# Fitting a minibinder to the helix and strand of a DUF3467 protein

A lone histidine sits midway along the target helix at the heart of this binding site, with a stripe of hydrophobic side chains running past it and arginines toward either end. The target, a DUF3467 domain-containing protein from Nitrospirota, also offers exposed strands nearby. All structures and binding effects described here were computed, and none was measured.

Target sequence: MSEANDKTIALNVRLKPSESSAHPRATNYTNVSVAQGIAYVDFGFIEPTLLAAIAKTAKDGQAAPKGLDGTLVTRVAMGVDVLARLHQQIQQILVGLREARQPKPKA

Starting binder, 87 residues: SKEKDEEIDRLIDETLEKMSPALPLMQEYNRKYLGYTSVQKDGILYITVAKKVEKDNKEAEKILKKIQSQLQEILSLLNKLIIVLNQ

In silico complex, binder last:
């Protein structure tokens, strides 16, 4: 009987922190594209005062902004397998947020 | 405010609804064209290696475009949620 099954391997993973990766970097802009099995995620930062000025302009009834400058903080390439795992982790976070916001039957 | 809380809850639900079909689509691509899938549980990375990798580049590209479209919609919803949360 040689019914072929997919093989599963299990790996313990440790990420060693480094001085360059020890501090989180602020971002407030993302862009995602996918080609040939790789996702490219840009993480950017747009100055909050600039965002506030754009929002005020739109609220005052003016046309949408012509352009907006920000800083590219980092660009990450990940395979669709990594992307799927990140996607699942985000789902878990959102489920947890939803649960934390539900009224609890305590009293 | 009540209106803000309702908007947050609506955006969370809509985002999760849009995310639900994207995961199996990515896993289909991974199994058929990448040749493996993976999950993480209790700090352990489980990698499942497919026995056969398909070579239909046209179908693979079609699935990738659908994945990209779904993720762009999801990102738009996440951006809206972040805006409301910061108000």
């Amino acid at each position: 009987m040689s019914e072929a099954n997919d093989k599963t391997i299990a790996l313990n993973v440790r990420l060693k922190p480094s001085e360059s990766s020890a501090h989180p970097r602020a971002t407030n802009y993302t862009n995602v594209s996918v080609a040939q099995g790789i996702a490219y995620v840009d993480f950017g930062f747009i100055e909050p005062t600039l965002l506030a000025a754009i929002a005020k302009t739109a609220k005052d009834g003016q046309a949408a902004p012509k352009g907006l400058d920000g800083t590219l903080v980092t660009r990450v390439a990940m395979g669709v397998d990594v992307l799927a795992r990140l996607h699942q982790q985000i789902q878990q976070i959102l489920v947890g947020l939803r649960e934390a916001r539900q009224p609890k039957p305590k009293a | 405010s009540k209106e803000k809380d309702e908007e947050i809850d609506r955006l969370i639900d809509e985002t999760l609804e849009k995310m639900s079909p994207a995961l199996p689509l990515m896993q289909e691509y991974n199994r058929k064209y990448l040749g493996y899938t993976s999950v993480q549980k209790d700090g352990i990375l489980y990698i499942t290696v497919a026995k056969k990798v398909e070579k239909d580049n046209k179908e693979a590209e079609k699935i990738l475009k659908k994945i990209q479209s779904q993720l762009q919609e999801i990102l738009s919803l996440l951006n809206k949620l972040i805006i409301v949360l910061n108000q």

The binder began with its first helix lying along the target's helix, past that histidine, His87. Two strands followed, the second paired with the target's strand from Lys7 to Leu11, and then a second helix crossed the target's Val34 and Leu83. Every substitution below was made in the binder, and each design was compared with its parent, the best design up to that point.

## The rim and the second helix

The first design combined D5S and T48R, and the predicted effect was a wash. At the start of the first helix, Ser5 replaced an aspartate's salt bridge to the target's Arg101 with a hydrogen bond. On the second strand, Arg48 only skimmed the target, giving up threonine's hydrogen bond to its Thr8. Neither original contact appeared essential.

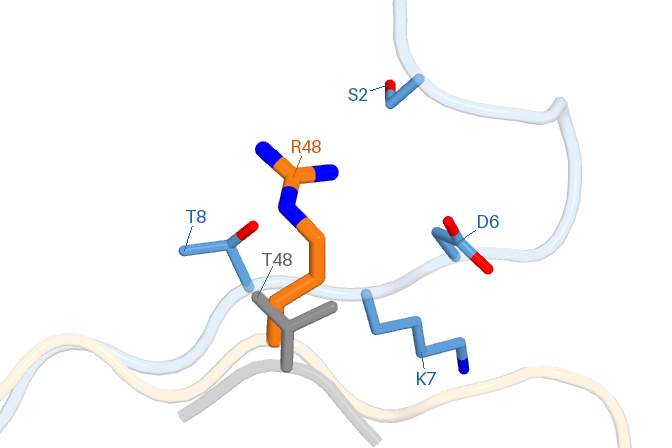
T48R beside the target's Asp6, Lys7 and Thr8, with the old side chain gray, the new one orange and target residues blue. Each close-up shows one of several predicted models, with close polar atoms joined by dashes; the text goes by what most predictions agree on, which may be fewer bonds.

For L34Y with L71E, the computed call was no difference. Tyr34, at the end of the first helix, rested against the target's Asp81 as leucine had. In the second helix, Glu71 traded a hydrophobic contact with the target's Leu83 for a hydrogen bond to its His87, perhaps an even exchange.

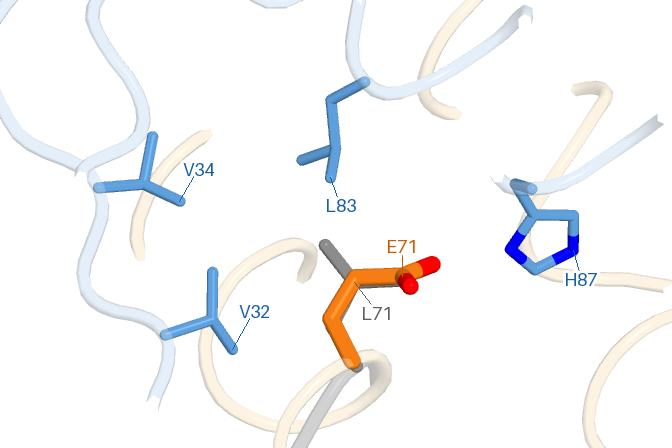
L71E with the target's Val32, Val34, Leu83 and His87.

With V49Q and L75N, the binder's predicted hold tightened. Gln49 kept the second strand's backbone pairing with the target's Lys7. In the second helix, Leu75 had hardly reached the target's Val32, whereas Asn75 lay against it and hydrogen-bonded to both the backbone and side chain of the target's Thr30. The binder's Asn79 also bonded to that backbone. An amide suits the unpaired polar groups of an exposed strand, making Asn75 the likelier contributor, though it was not tested alone. This design became the parent.

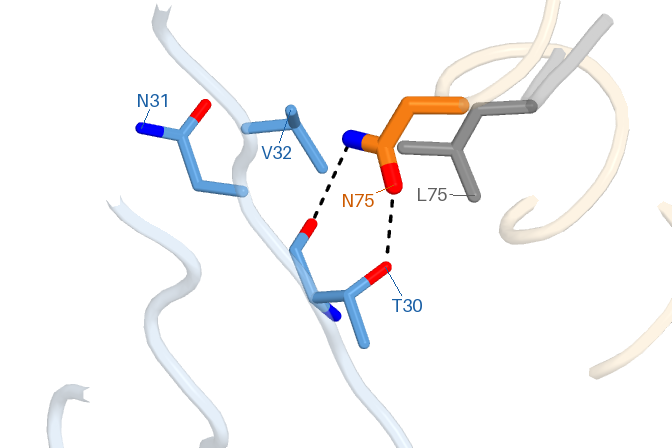
L75N with the target's Thr30, Asn31 and Val32.

Once Q87S was introduced, the modelled interaction persisted unaltered. Glutamine at the binder's tip had touched the target's Ala55, and the shorter serine scarcely did. That peripheral contact seemed to be worth little.

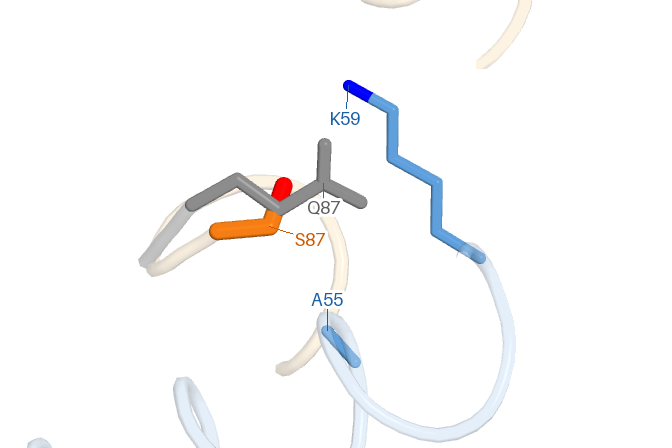
Q87S near the target's Ala55 and Lys59.

By the model's reckoning, the variant carrying I44E, L64M and I82M was a stronger binder than the parent. Glu44, on the second strand, lost isoleucine's contact with the target's Ala10, and Met82, late in the second helix, lost one with its Asn28. Earlier in that helix, Leu64 had met the target's Gln36 and Gly37, while Met64 spread across its Val34, Ala35, Gly37 and Val80. The long, flexible methionine plausibly filled this hydrophobic patch better, although the three changes were not separated. All were carried forward.

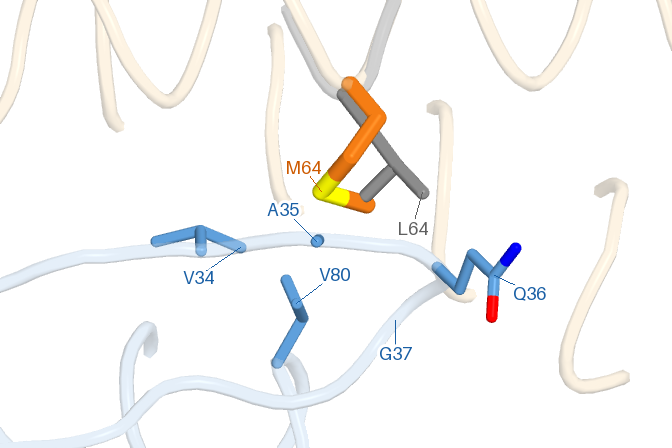
L64M among the target's Val34, Ala35, Gln36, Gly37 and Val80.

Q40V was a probable wash for predicted binding. Both glutamine and valine at this first-strand position stayed at the fringe of the target's Arg85 and Gln89, so there was little to gain or lose.

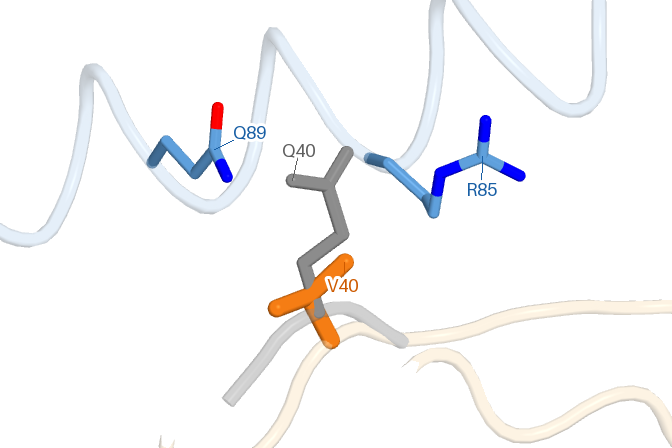
Q40V near the target's Arg85 and Gln89.

## Along the first helix

For Y29L with I74L, the computed call was much worse. Tyr29, in the first helix, had lain against the target's Gly37, where the absence of a side chain lets a flat ring approach the backbone. Leu29 met the target's Val80 instead, and the binder's Met64 lost touch with that valine and the target's Ala35. Position 74, in the second helix, only brushed the target's His87 either way. Losing the ring, and disturbing the methionine, seemed the more likely cause.

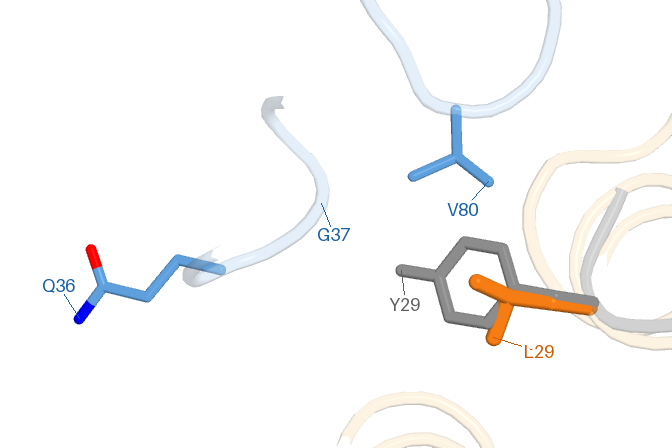
Y29L with the target's Gln36, Gly37 and Val80.

With I8A, D13E and L16D, all in the first helix, the predicted hold loosened drastically. The model could no longer place the binder reliably, so there were no new contacts to read. In the parent, Ile8 had leaned on the target's Arg101, Asp13 had formed a salt bridge with its Arg98, and Leu16 had nestled among its Gln91, Leu94, Val95 and Arg98. Forcing a charged aspartate into that largely greasy seat was the obvious suspect, but the other two changes may have shared the blame.

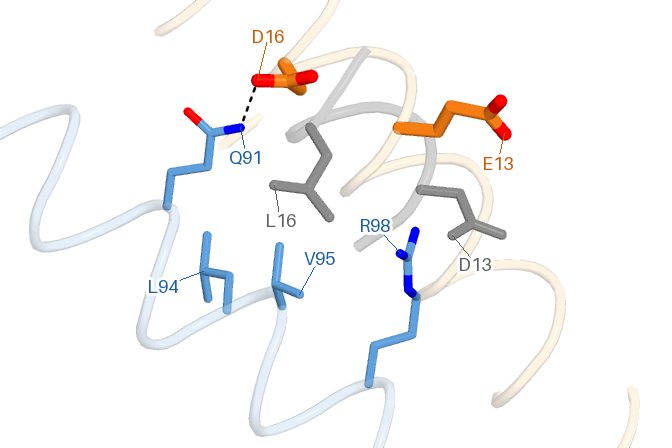
L16D and D13E with the target's Gln91, Leu94, Val95 and Arg98.

Once L16M, V39Q and L45P were introduced, the predicted interaction stayed about as strong. Met16 kept most of leucine's contacts, consistent with that seat needing a hydrophobic occupant. Position 39, on the first strand, went from marginal contact to none that lasted. Proline lacks a backbone NH, and Pro45 lost the second strand's pairing with the target's Leu11. The pose shifted too, and the contacts did not explain why this cost so little.

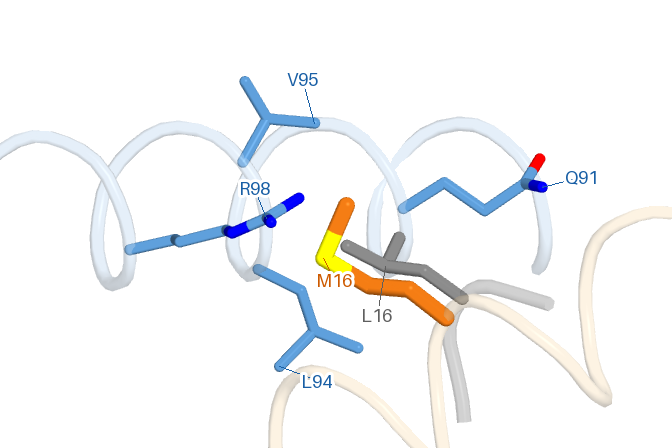
L16M with the target's Gln91, Leu94, Val95 and Arg98.

The model rated the variant with I12T, Y29I and L78A a weaker binder than the parent. In the first helix, Thr12 touched the target's Leu94 rather than its Leu97 and Arg98, and Ile29 abandoned the target's Gly37 for Val80, as leucine had. In the second helix, Ala78 fell short of the target's Ile90, which Leu78 had reached. Each change removed nonpolar bulk, so any could have contributed.

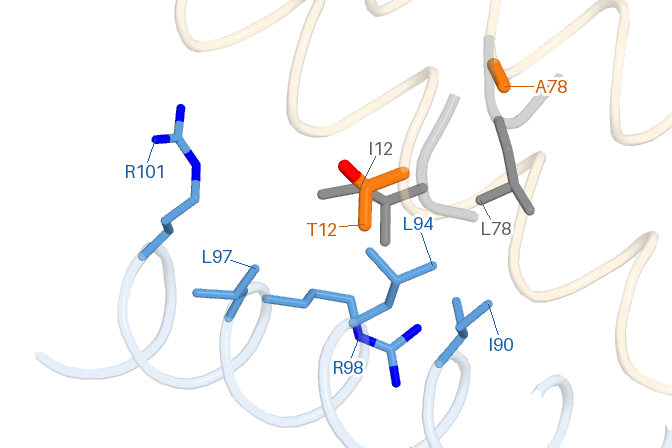
I12T and L78A with the target's Ile90, Leu94, Leu97, Arg98 and Arg101.

## The paired strand and the hydrophobic patches

Y46F came out as a probable wash in the prediction. Phenylalanine on the second strand kept tyrosine's contact with the target's Ala10 and added one with its Thr8. The hydroxyl was apparently dispensable.

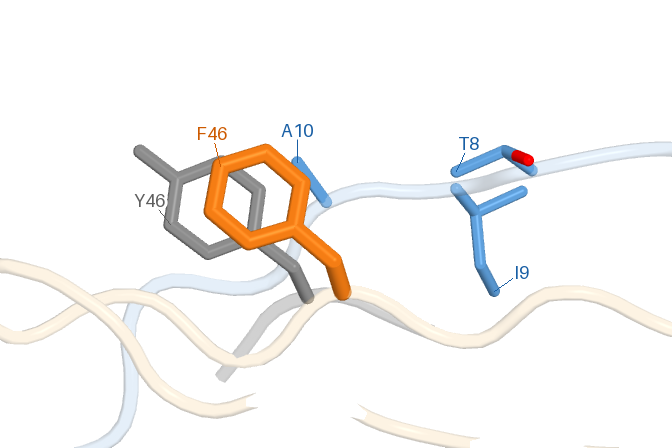
Y46F over the target's Thr8, Ile9 and Ala10.

For L34N with M64N, the computed call was worse. Asn34 drew back from the target's Asp81. Asn64 touched the target's Gln36 and hydrogen-bonded to its Gly37 backbone, but left its Val34, Ala35 and Val80 behind. A hydrogen bond was probably poor payment for the nonpolar surface methionine had covered.

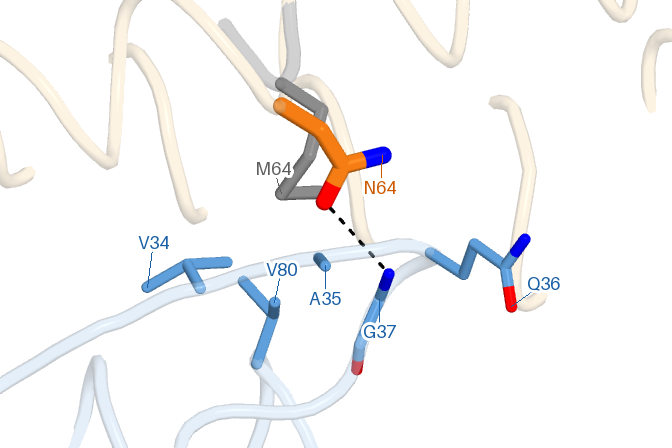
M64N among the target's Val34, Ala35, Gln36, Gly37 and Val80.

With M19G alone, the predicted hold loosened. Met19, midway along the first helix, had lain across the target's His87, Ile90 and Gln91. Glycine preserved the backbone hydrogen bond to the histidine but none of that packing. The side chain evidently mattered, and glycine's flexibility may also have unsettled the helix.

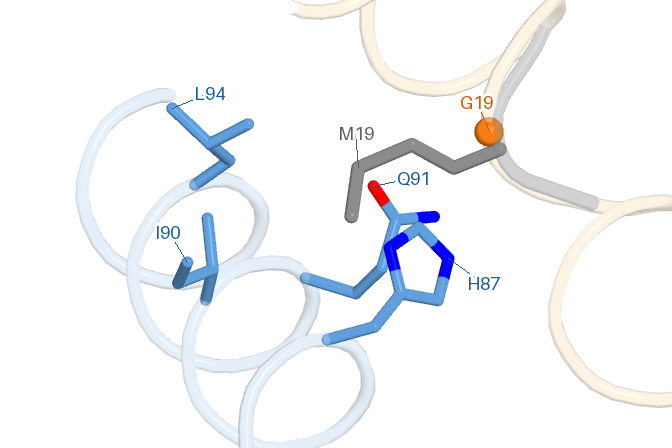
M19G with the target's His87, Ile90, Gln91 and Leu94.

Once L45A, Q49I and L85I were introduced, the modelled interaction was essentially unaltered. Ala45 and Ile49 kept their backbone bonds to the target's Leu11 and Lys7, and alanine still reached its Arg85. Position 85, late in the second helix, lost only a glancing contact with the target's Leu97. Strand pairing runs through the main chain, which may explain the tolerance, and the result hinted that Gln49 had not driven the earlier gain.

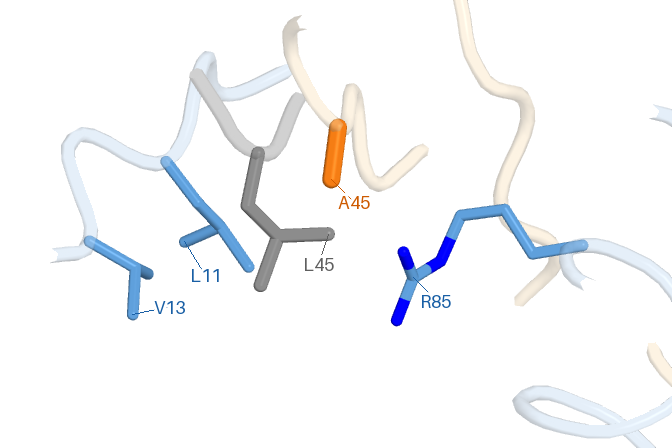
L45A with the target's Leu11, Val13 and Arg85.

## Around the target's Val34 and the strand edge

By the model's reckoning, the L71A variant was a stronger binder than the parent. Alanine gave up leucine's contact with the target's Leu83 and only grazed its Val32 and Val34. Farther off, the binder's Tyr46 and Thr48 gained contacts with the target's Thr8 and Asp6. The local contacts did not explain the improvement. Less bulk may have let the second helix settle more comfortably, which would fit the lack of gain with the larger glutamate. This design became the parent.

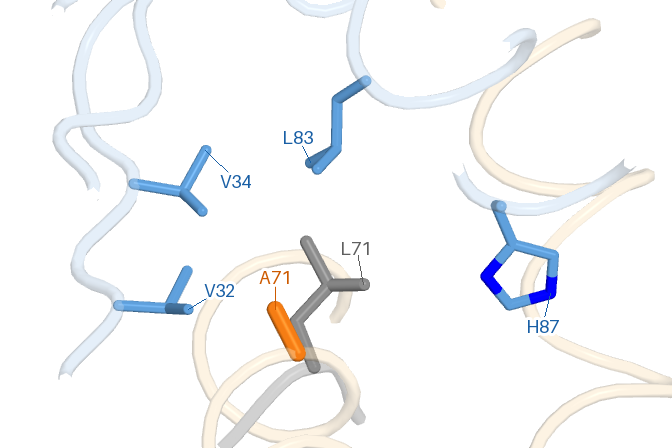
L71A with the target's Val32, Val34, Leu83 and His87.

T37S with Q68N amounted to a predicted wash. Position 37, on the first strand, made no lasting contact as either residue. In the second helix, Asn68 stayed against the target's Val34 and added a hydrogen bond to its backbone, without evident benefit.

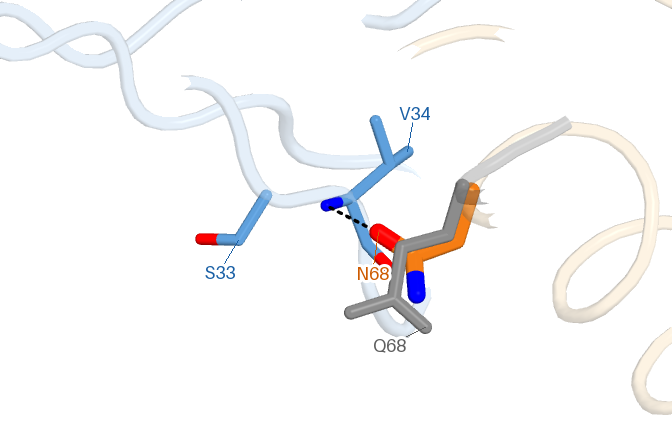
Q68N beside the target's Ser33 and Val34.

For L34N with L45P, the computed call was no difference. Asn34 left the target's Asp81, and Pro45 lost its Leu11, Val13 and Arg85. The pose shifted again, and new contacts from the binder's Tyr36 and Glu54 may have compensated. That L34N was tolerated here pointed toward M64N as the cause of the earlier loss, though the backgrounds differed.

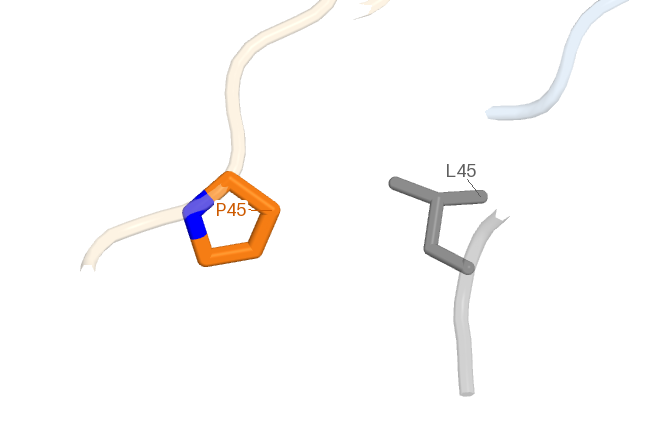
L45P, with the old binder laid onto the new pose and no target residue close enough to be drawn.

With E44I, Y46H and A50I, the predicted hold was unchanged. Ile44 regained its contact with the target's Ala10, while His46 largely withdrew from that alanine and the target's Thr8. Position 50, in the loop after the strand, barely reached the target's Asp6 either way. The gain and loss may have cancelled, and there was no sign that Glu44 had been important.

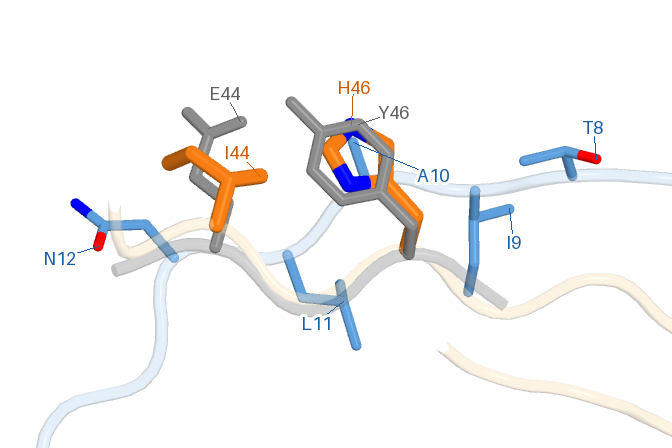
Y46H and E44I along the target's strand from Thr8 to Asn12.

## The interface as a whole

The best design overall was the one that introduced L71A, also carrying I44E, V49Q, L64M, L75N and I82M. It was predicted to bind far better than the starting binder, with a confidently modelled interface.

Final sequence: SKEKDEEIDRLIDETLEKMSPALPLMQEYNRKYLGYTSVQKDGELYITQAKKVEKDNKEAEKIMKKIQSQAQEINSLLNKLMIVLNQ

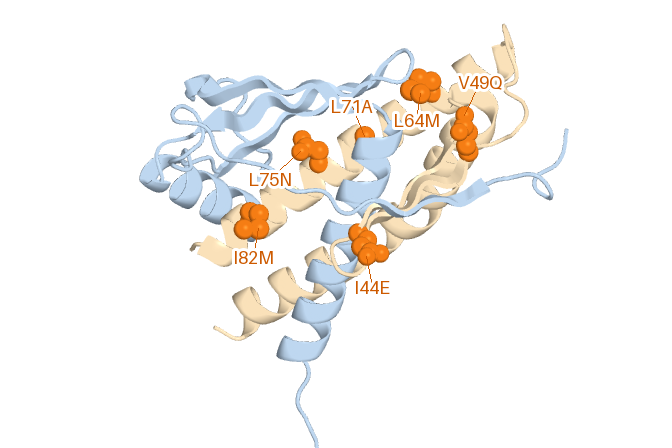
The whole final complex, with the target pale blue, the binder pale orange and side chains that differ from the start as orange spheres.

The predictions favored a continuous nonpolar face against the target's helix. On the binder, that meant Ile12, leucine or methionine at 16, and Met19, supported by Leu23, Met26 and Leu78. Of these, only Met19 was tested alone. Acidic residues met the target's Arg98 and Arg101, although the salt bridge from Asp5 appeared expendable.

Around the target's Gly37 and Val80, the predictions favored tyrosine at binder position 29 and methionine at 64. Farther along the second helix, they preferred a small alanine at 71 and a hydrogen-bonding asparagine at 75, facing the target's Thr30. The binder's paired strand accepted varied side chains, and even proline at 45, though both proline designs changed pose.

The changes to avoid were those found in designs with weaker predicted binding: glycine at 19 most clearly, and, with less certain individual blame, a charge at 16, an aliphatic residue at 29, a short polar one at 64, and smaller side chains at 8, 12 and 78.